# Mutating a minibinder against an Actinomycetes hydrolase

The target is a lipase family alpha/beta hydrolase from Actinomycetes.

Target sequence: MLASTGAPKVDIVGHSQGGMMPRYYMKFLGGAAKVNKLVGIVPSNHGTNMSGLVELGSLLGITQAVVRAAPAAGQQIVGSDFLKKLNEGGDTEPGPTYIVLATKYDEVVTPYTSEFLNGSNAQNVLLQDKCPNDTNAHVGIAFDPVMIKFVLNSLDIWGPYWPIDCARPLG

Starting binder: QSFDFLSFIFVIPSMEGREPLSARVYIDDDGRLKKVIRWRDKNGEEYEATVTAKRVGSNWFLESIDVRKL

A model of the two together, with the target as the first chain:
């Protein structure tokens, strides 16, 4: 169903926390009326476990002290107060389309299935279901031409859309 | 580019056939990040979105997106 009211909206593309945090604006600050699509690249929608936090510390070149000195990283722990508030009552608001683009090789958001959203307006896409030989992980996926094409397809910007050419996704 | 390697947020106009016109970013007097984007839709109508983010700790928190027809 497509009902055009003439009201202008935006699409949001976010990576990691940036794929999750807009949900707060959408849920609590009236943002669901302003956003048409939220595309999350490896989004931390339901947080990460301790294995992912350790790997995050390694990527930052910092040991377990990172969790104490960087409270934002602690907000990604499964069961944190922030995520409990964000996810209470359901994962999505009516109106927007939510797209989750995940990689099974995610070492920072673990398990990677915690990235997925529940809801009839959520589309959960695993990179390896479309391009099984792509081994990009949490950080590298932001520069992956395949993932860039997935984002463009999600936004309806650049065809042909599906199936994509995994070896030459951007032509 | 300030990709905190954990996250970024990119806001673009929604609408099929959207043509980007301009984008600018600045910090306002209250310390908020402002991103002002303009675009033209397939019918030739022009729009402006003002994205406002507030700094909370070490992160930017999306506060509002205000869209108006030009």

None of these binders has been made or assayed, so all structures and outcomes are computed predictions.

## F10M, S58D and L62E

Binder F10, in strand 1, shares a backbone hydrogen bond with target V13. Loop residue S58 grazes target A72, and L62, in strand 5, rests on target P22 and Y25.

My guess from the prediction is that these mutations weaken binding, so the starting design remains the current lead. The mutant cannot be placed reliably on the target. A charge at the greasy L62 contact is a plausible cause, but the three effects cannot be separated.

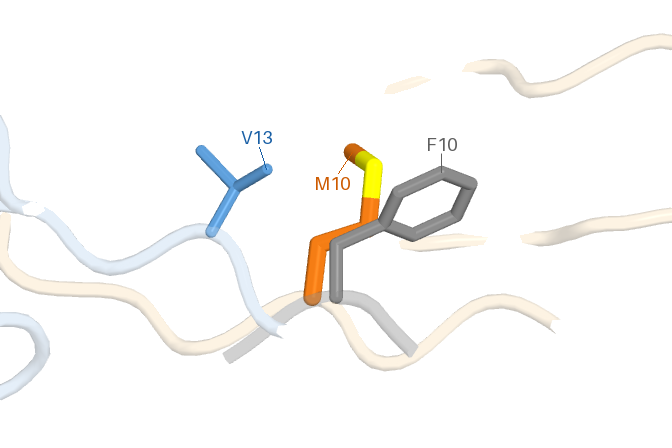
F10M beside target V13, with the old side chain gray, the new one orange and target residues blue. Only one of the repeated predictions is pictured each time, with dashes for its possible hydrogen bonds; the discussion ignores those that don't recur across predictions.

## L6Y

Binder L6 sits in a loop, just within reach of target H15, S16 and L56.

With L6Y, the modelled complex seems just as tightly bound, and the mutation is not kept. Y6 only brushes target H15, so the ring probably buries little extra surface.

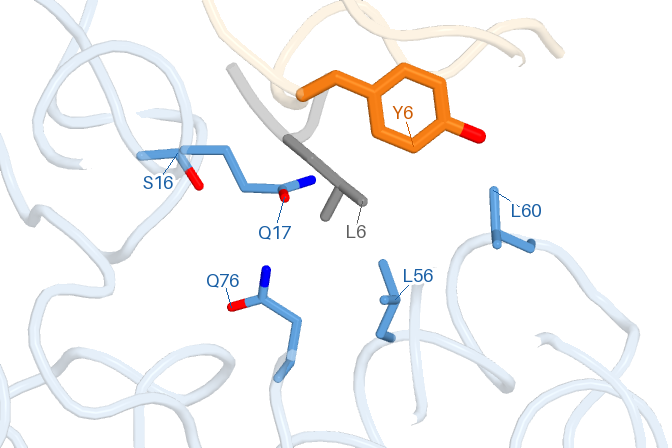
L6Y with target S16, Q17, L56 and L60.

## V67M

Binder V67, in strand 5, lies against target P8.

V67M is predicted to bind more strongly than the current lead and replaces it. M67 keeps the P8 contact and also reaches target K9 and K34. The longer, flexible side chain may be settling against the hydrocarbon portions of those lysines.

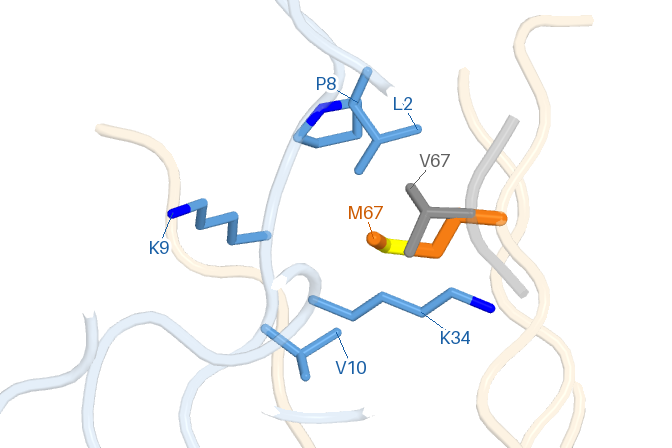
V67M with target P8, K9, V10 and K34.

## L6A, S7N and N59G

In the binder loop, the L6 backbone hydrogen-bonds to target H15, and S7 bonds to the backbone of target G18. N59, in strand 5, skims target Q17 and A72.

Predicted binding holds steady, and the current lead stays. A6 retains the backbone bond, N7 bonds to the backbone of target Q17 instead, and G59 has no lasting contact. Binder F8 gains contacts with target V13 and G14, as does binder F61 with target L29. The replaced side chains seem dispensable, or else the changes cancel.

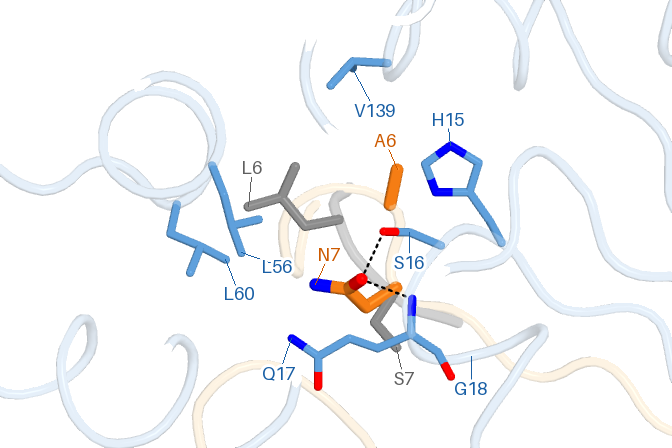
S7N and L6A with target H15, S16, Q17 and G18.

## I9V, L62Y and I65L

Binder I9, in strand 1, touches target G18. In strand 5, L62 leans on target Y25, while I65 sits against target V10 and Y25 and bonds through its backbone to target Y25 and K34.

I expect these mutations to weaken binding greatly, and they are dropped. No dependable bound structure emerges. Reshaping two side chains that both meet target Y25 may spoil their fit, though this mutant does not single out either.

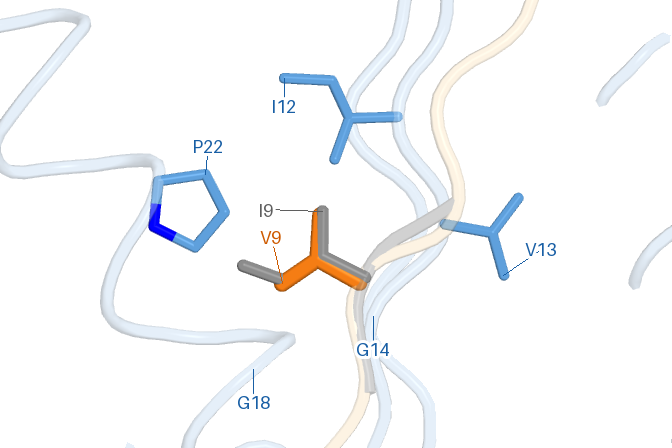
I9V with target I12, G14, G18 and P22.

## F10V

Binder F10 holds target V13 through a backbone-to-backbone hydrogen bond.

With F10V, the computed complex seems about as tightly bound, so the current lead keeps F10. The binder shifts position, but V10 preserves the bond. The backbone appears to be what matters here, and valine is well suited to a strand.

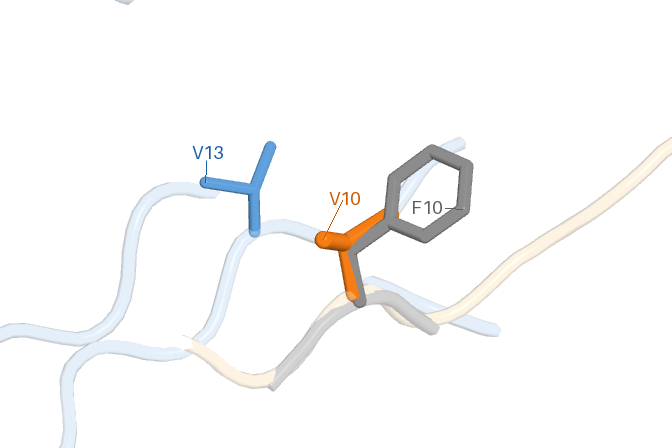
F10V beside target V13.

## S14Q

Binder S14, in the loop after strand 1, pairs its backbone with target K9. It also nestles against target K9, V10 and N36 and hydrogen-bonds to target D11 and N36.

Against the current lead, S14Q is predicted to be weaker and is set aside. Q14 keeps the backbone bond and the packing, now touching D11 too, but loses the bonds to D11 and N36. Binder I12 also slips off target D11. New contacts from binder F8 to target A142, and binder N59 to target A72 and Q75, do not compensate. Glutamine is probably too long to place its polar group where the serine hydroxyl fits.

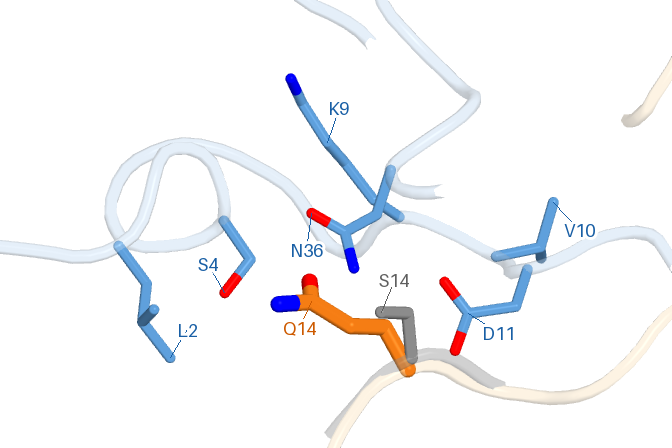
S14Q with target K9, V10, D11 and N36.

## I9K

Binder I9 rests on target G18, a helix residue with no side chain.

Predicted binding deteriorates versus the current lead, which stays. The mutant's placement is too uncertain to give contacts. Lysine likely brings a charge into a sheltered spot with nothing to balance it.

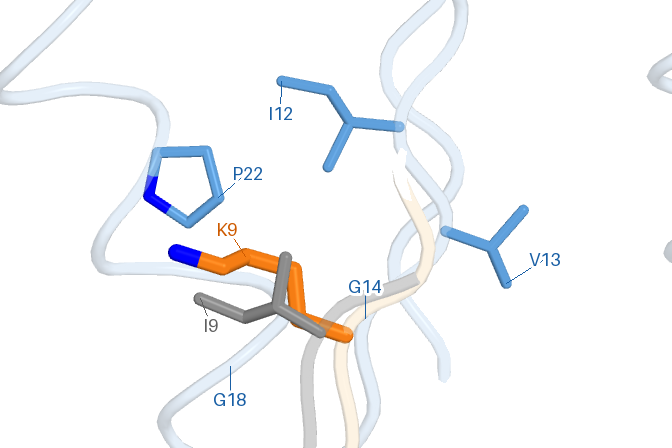
I9K with target I12, V13, G18 and P22.

## S7T

Binder loop residue S7 hydrogen-bonds to the backbone of target G18.

My reading of the prediction is that S7T leaves binding unchanged, and it is not carried forward. T7 lacks that bond but presses against target Q17 and G18. The extra methyl group may repay roughly what the lost bond costs.

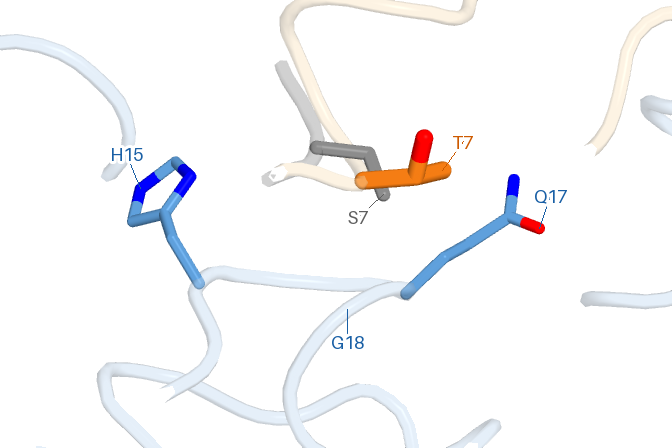
S7T with target H15, Q17 and G18.

## I12K, P13E and F61Y

In strand 1, binder I12 pairs its backbone with target D11 and contacts both D11 and L155, while binder P13 lightly touches target K9, V10 and D11. F61, in strand 5, lies on target M21 and F82.

With these mutations, the modelled complex seems far more loosely bound, and none is kept. No trustworthy arrangement is found. Two new charges may disrupt the pairing strand, and a hydroxyl may suit the nonpolar F61 site poorly, but their shares are unknown.

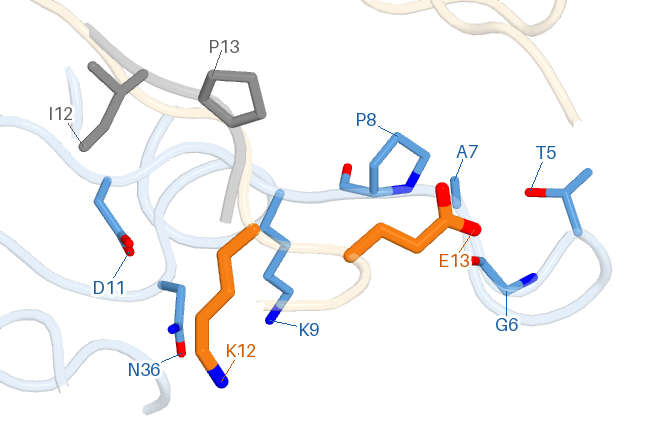
I12K and P13E laid onto the earlier design's pose, with target P8, K9, D11 and N36.

## L62W

Binder L62 meets the ring of target Y25 from strand 5.

Compared with the current lead, L62W is predicted to be far weaker and is discarded. Its bound position is unresolved. The indole may be too bulky for a site that prefers a medium-sized aliphatic residue, which would also fit the earlier mutants containing L62E and L62Y.

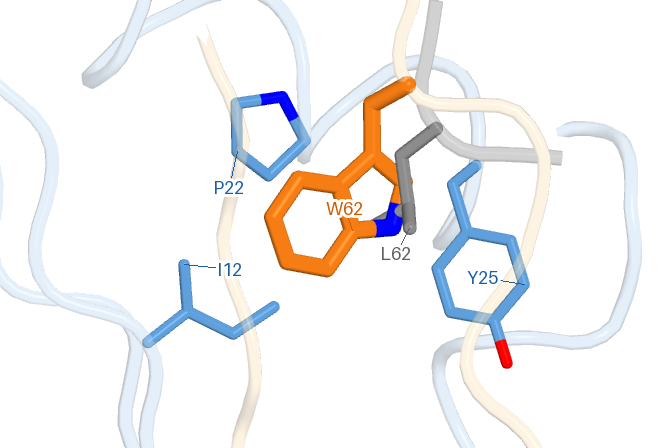
L62W laid onto the earlier design's pose, with target I12, P22 and Y25.

## I65H

Binder I65 tucks against target V10 and Y25, with backbone bonds to target Y25 and K34.

Computed binding deteriorates sharply, so I65 stays. The mutant has no reliable docked structure. A flat, polar imidazole is probably a poor substitute for branched hydrocarbon between a valine and an aromatic ring.

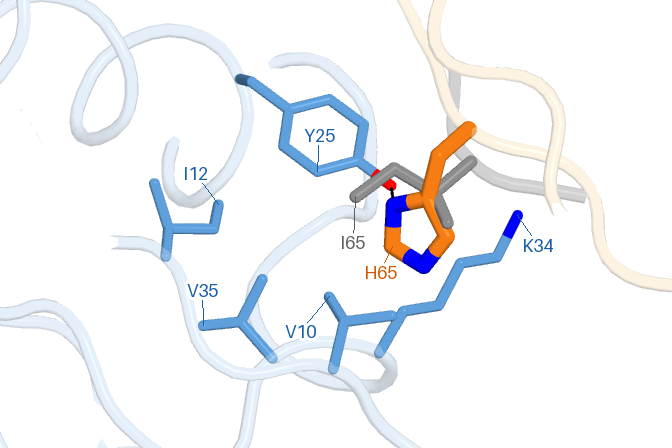
I65H with target V10, I12, Y25 and K34.

## I9Q

Binder I9, against target G18, now becomes a neutral polar residue.

I expect I9Q to weaken binding, and the current lead is unchanged. Q9 hydrogen-bonds to the backbone of target G18 and touches G18 and P22. Binder F3, F8 and S58 also gain contacts with target L56, A142 and A72, respectively. These gains do not explain the decline. Perhaps stripping water from the amide costs more than its bond returns.

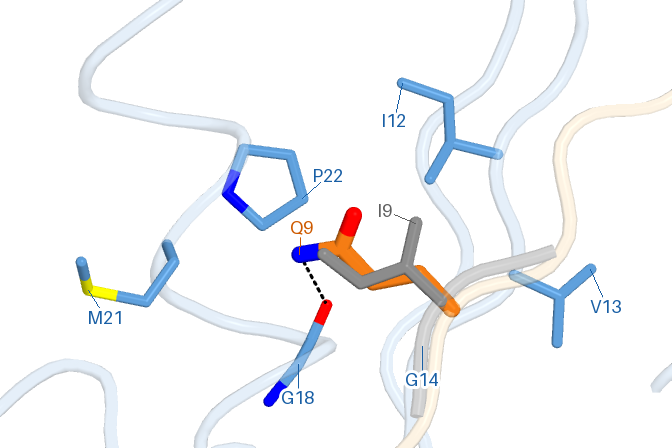
I9Q with target G14, G18, M21 and P22.

## I9V

This mutation alone removes one carbon from binder I9, which contacts target G18.

With I9V, the predicted complex seems just as tightly bound, and I9 is retained. V9 still touches G18, while binder F3 picks up target L60 and binder L6 picks up target V139. Alongside I9K and I9Q, this suggests that nonpolar character matters more than exact length. It also points to L62Y, I65L or both as the likely trouble in their triple mutant.

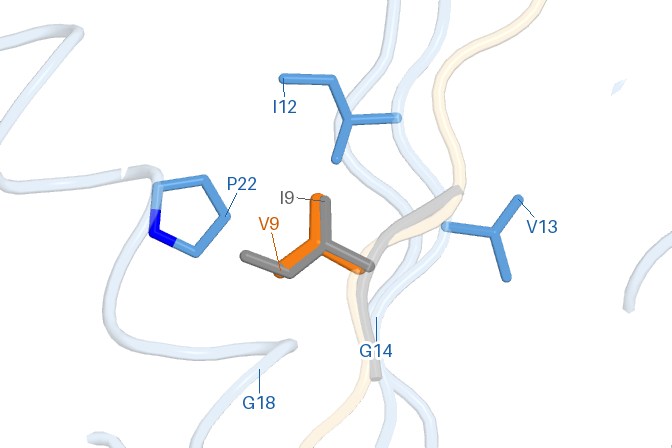
I9V with target I12, V13, G18 and P22.

## L6E, S7N and I9V

Binder L6 bonds through its backbone to target H15, binder S7 bonds to the backbone of target G18, and binder I9 rests on that same glycine.

Versus the current lead, this mutant is predicted to be equivalent and is not adopted. The binder moves, and V9 stays on G18 while E6 and N7 make no persistent contacts. The loop probably tolerates a charge because it can face solvent.

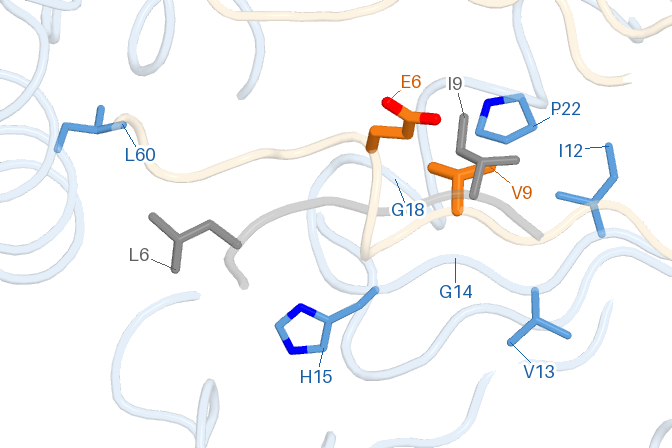
I9V and L6E with target H15, G18, P22 and L60.

## W39K

Binder W39, in strand 3, lies against target P8.

Predicted binding improves, and W39K becomes the current lead. The binder repositions, with K39 forming a salt bridge to target D156 and a hydrogen bond to its backbone. Binder E16 gains a hydrogen bond to target N36 and a salt bridge to target K37, and binder V11 meets target I12. Packing is lost between binder I12 and target D11, and between binder S14 and target K9 and V10. The two complementary charge pairs likely help, so the benefit may come from the whole rearrangement.

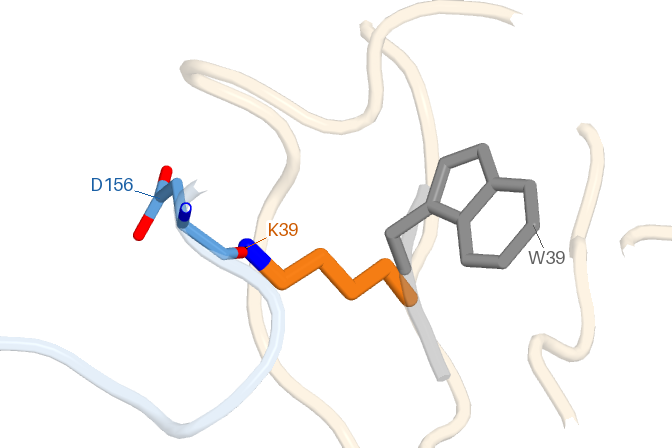
W39K beside target D156, with the old binder laid onto the new pose.

## L6Y, K35R and Y47W

Binder L6 now touches target V139 as well as bonding through its backbone to target H15. K35, in strand 3, lies on target W158, and Y47, in strand 4, has no consistent target contact.

My guess from the modelling is that this combination strengthens binding, and it becomes the current lead. Y6 rests on target G18, R35 stays on target W158, and W47 still lacks a stable contact. Binder S14 gains a hydrogen bond to target D11, while binder E16 loses its packing against target D156. Arginine's flat guanidinium group may suit the tryptophan ring, but no mutation can take sole credit. L6Y alone looks neutral, although that comparison predates the repositioning.

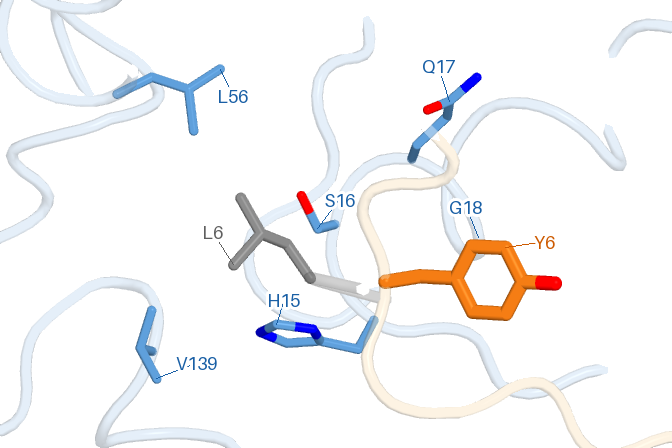
L6Y with target H15, Q17, G18 and V139.

## S7N

Binder S7 now sits against target H15, hydrogen-bonding to it through both backbone and side chain.

With S7N, the modelled complex seems equally tightly bound, and S7 stays. N7 keeps the backbone bond and packing, loses the side-chain bond and adds a contact with target A142. This looks like another even trade at a tolerant position.

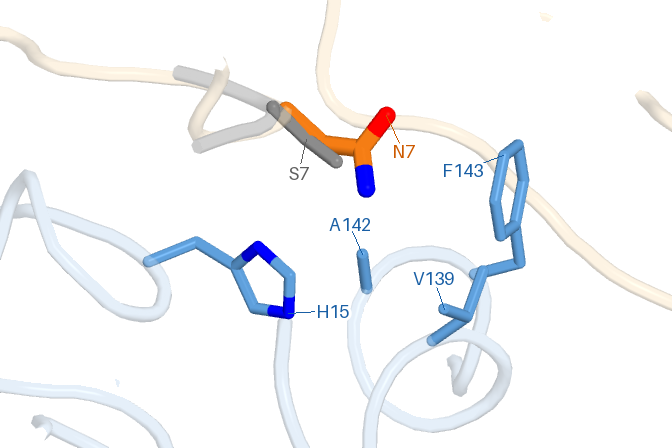
S7N with target H15, V139, A142 and F143.

## The final design

The best design carries L6Y, K35R, W39K, Y47W and V67M. It is predicted to bind far better than the start, and its interface is modelled with confidence.

Final binder: QSFDFYSFIFVIPSMEGREPLSARVYIDDDGRLKRVIRKRDKNGEEWEATVTAKRVGSNWFLESIDMRKL

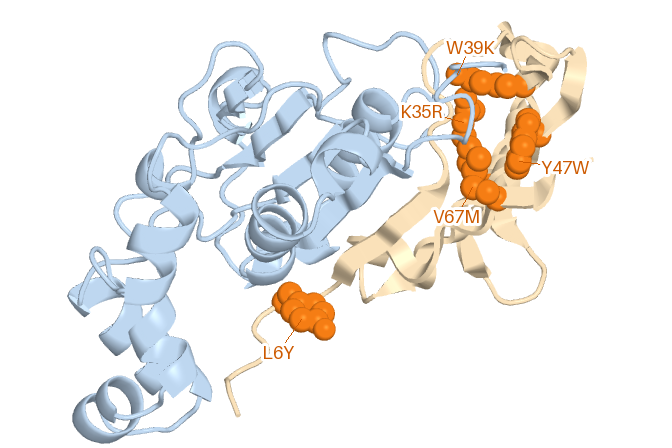
The whole final complex, with the target pale blue, the binder pale orange and side chains that differ from the start as orange spheres.

## What this target wants from a binder

The predictions favor a strand that pairs with the target backbone, joining binder positions 8, 10, 12 and 14 to target H15, V13, D11 and K9. Along it, binder position 9 prefers isoleucine or valine over lysine or glutamine, and position 14 prefers serine, which can bond to target D11 and N36. Position 10 accepts phenylalanine or valine, and loop positions 6 and 7 are permissive. Binder F8, never varied, contacts target G14, H15, I41, A142 and M147.

Beside the strand, the predictions favor complementary charges, with binder K39 facing target D156 and binder E16 facing target K37. A long basic side chain at position 35 lies on target W158.

Strand 5 favors nonpolar L62, I65 and M67, but that evidence predates W39K. In the final model, binder N59, W60, F61 and L62 cover a different patch, formed by target F143, P145, I148 and L170, and I65 and M67 lie outside the interface, so those preferences may not transfer.

The predictions argue against polar side chains at binder position 9, glutamine at 14 and, at least in the earlier arrangement, tryptophan at 62 or histidine at 65. Charges at 12, 13 and 62 are also suspect, though they appear only in combined mutants.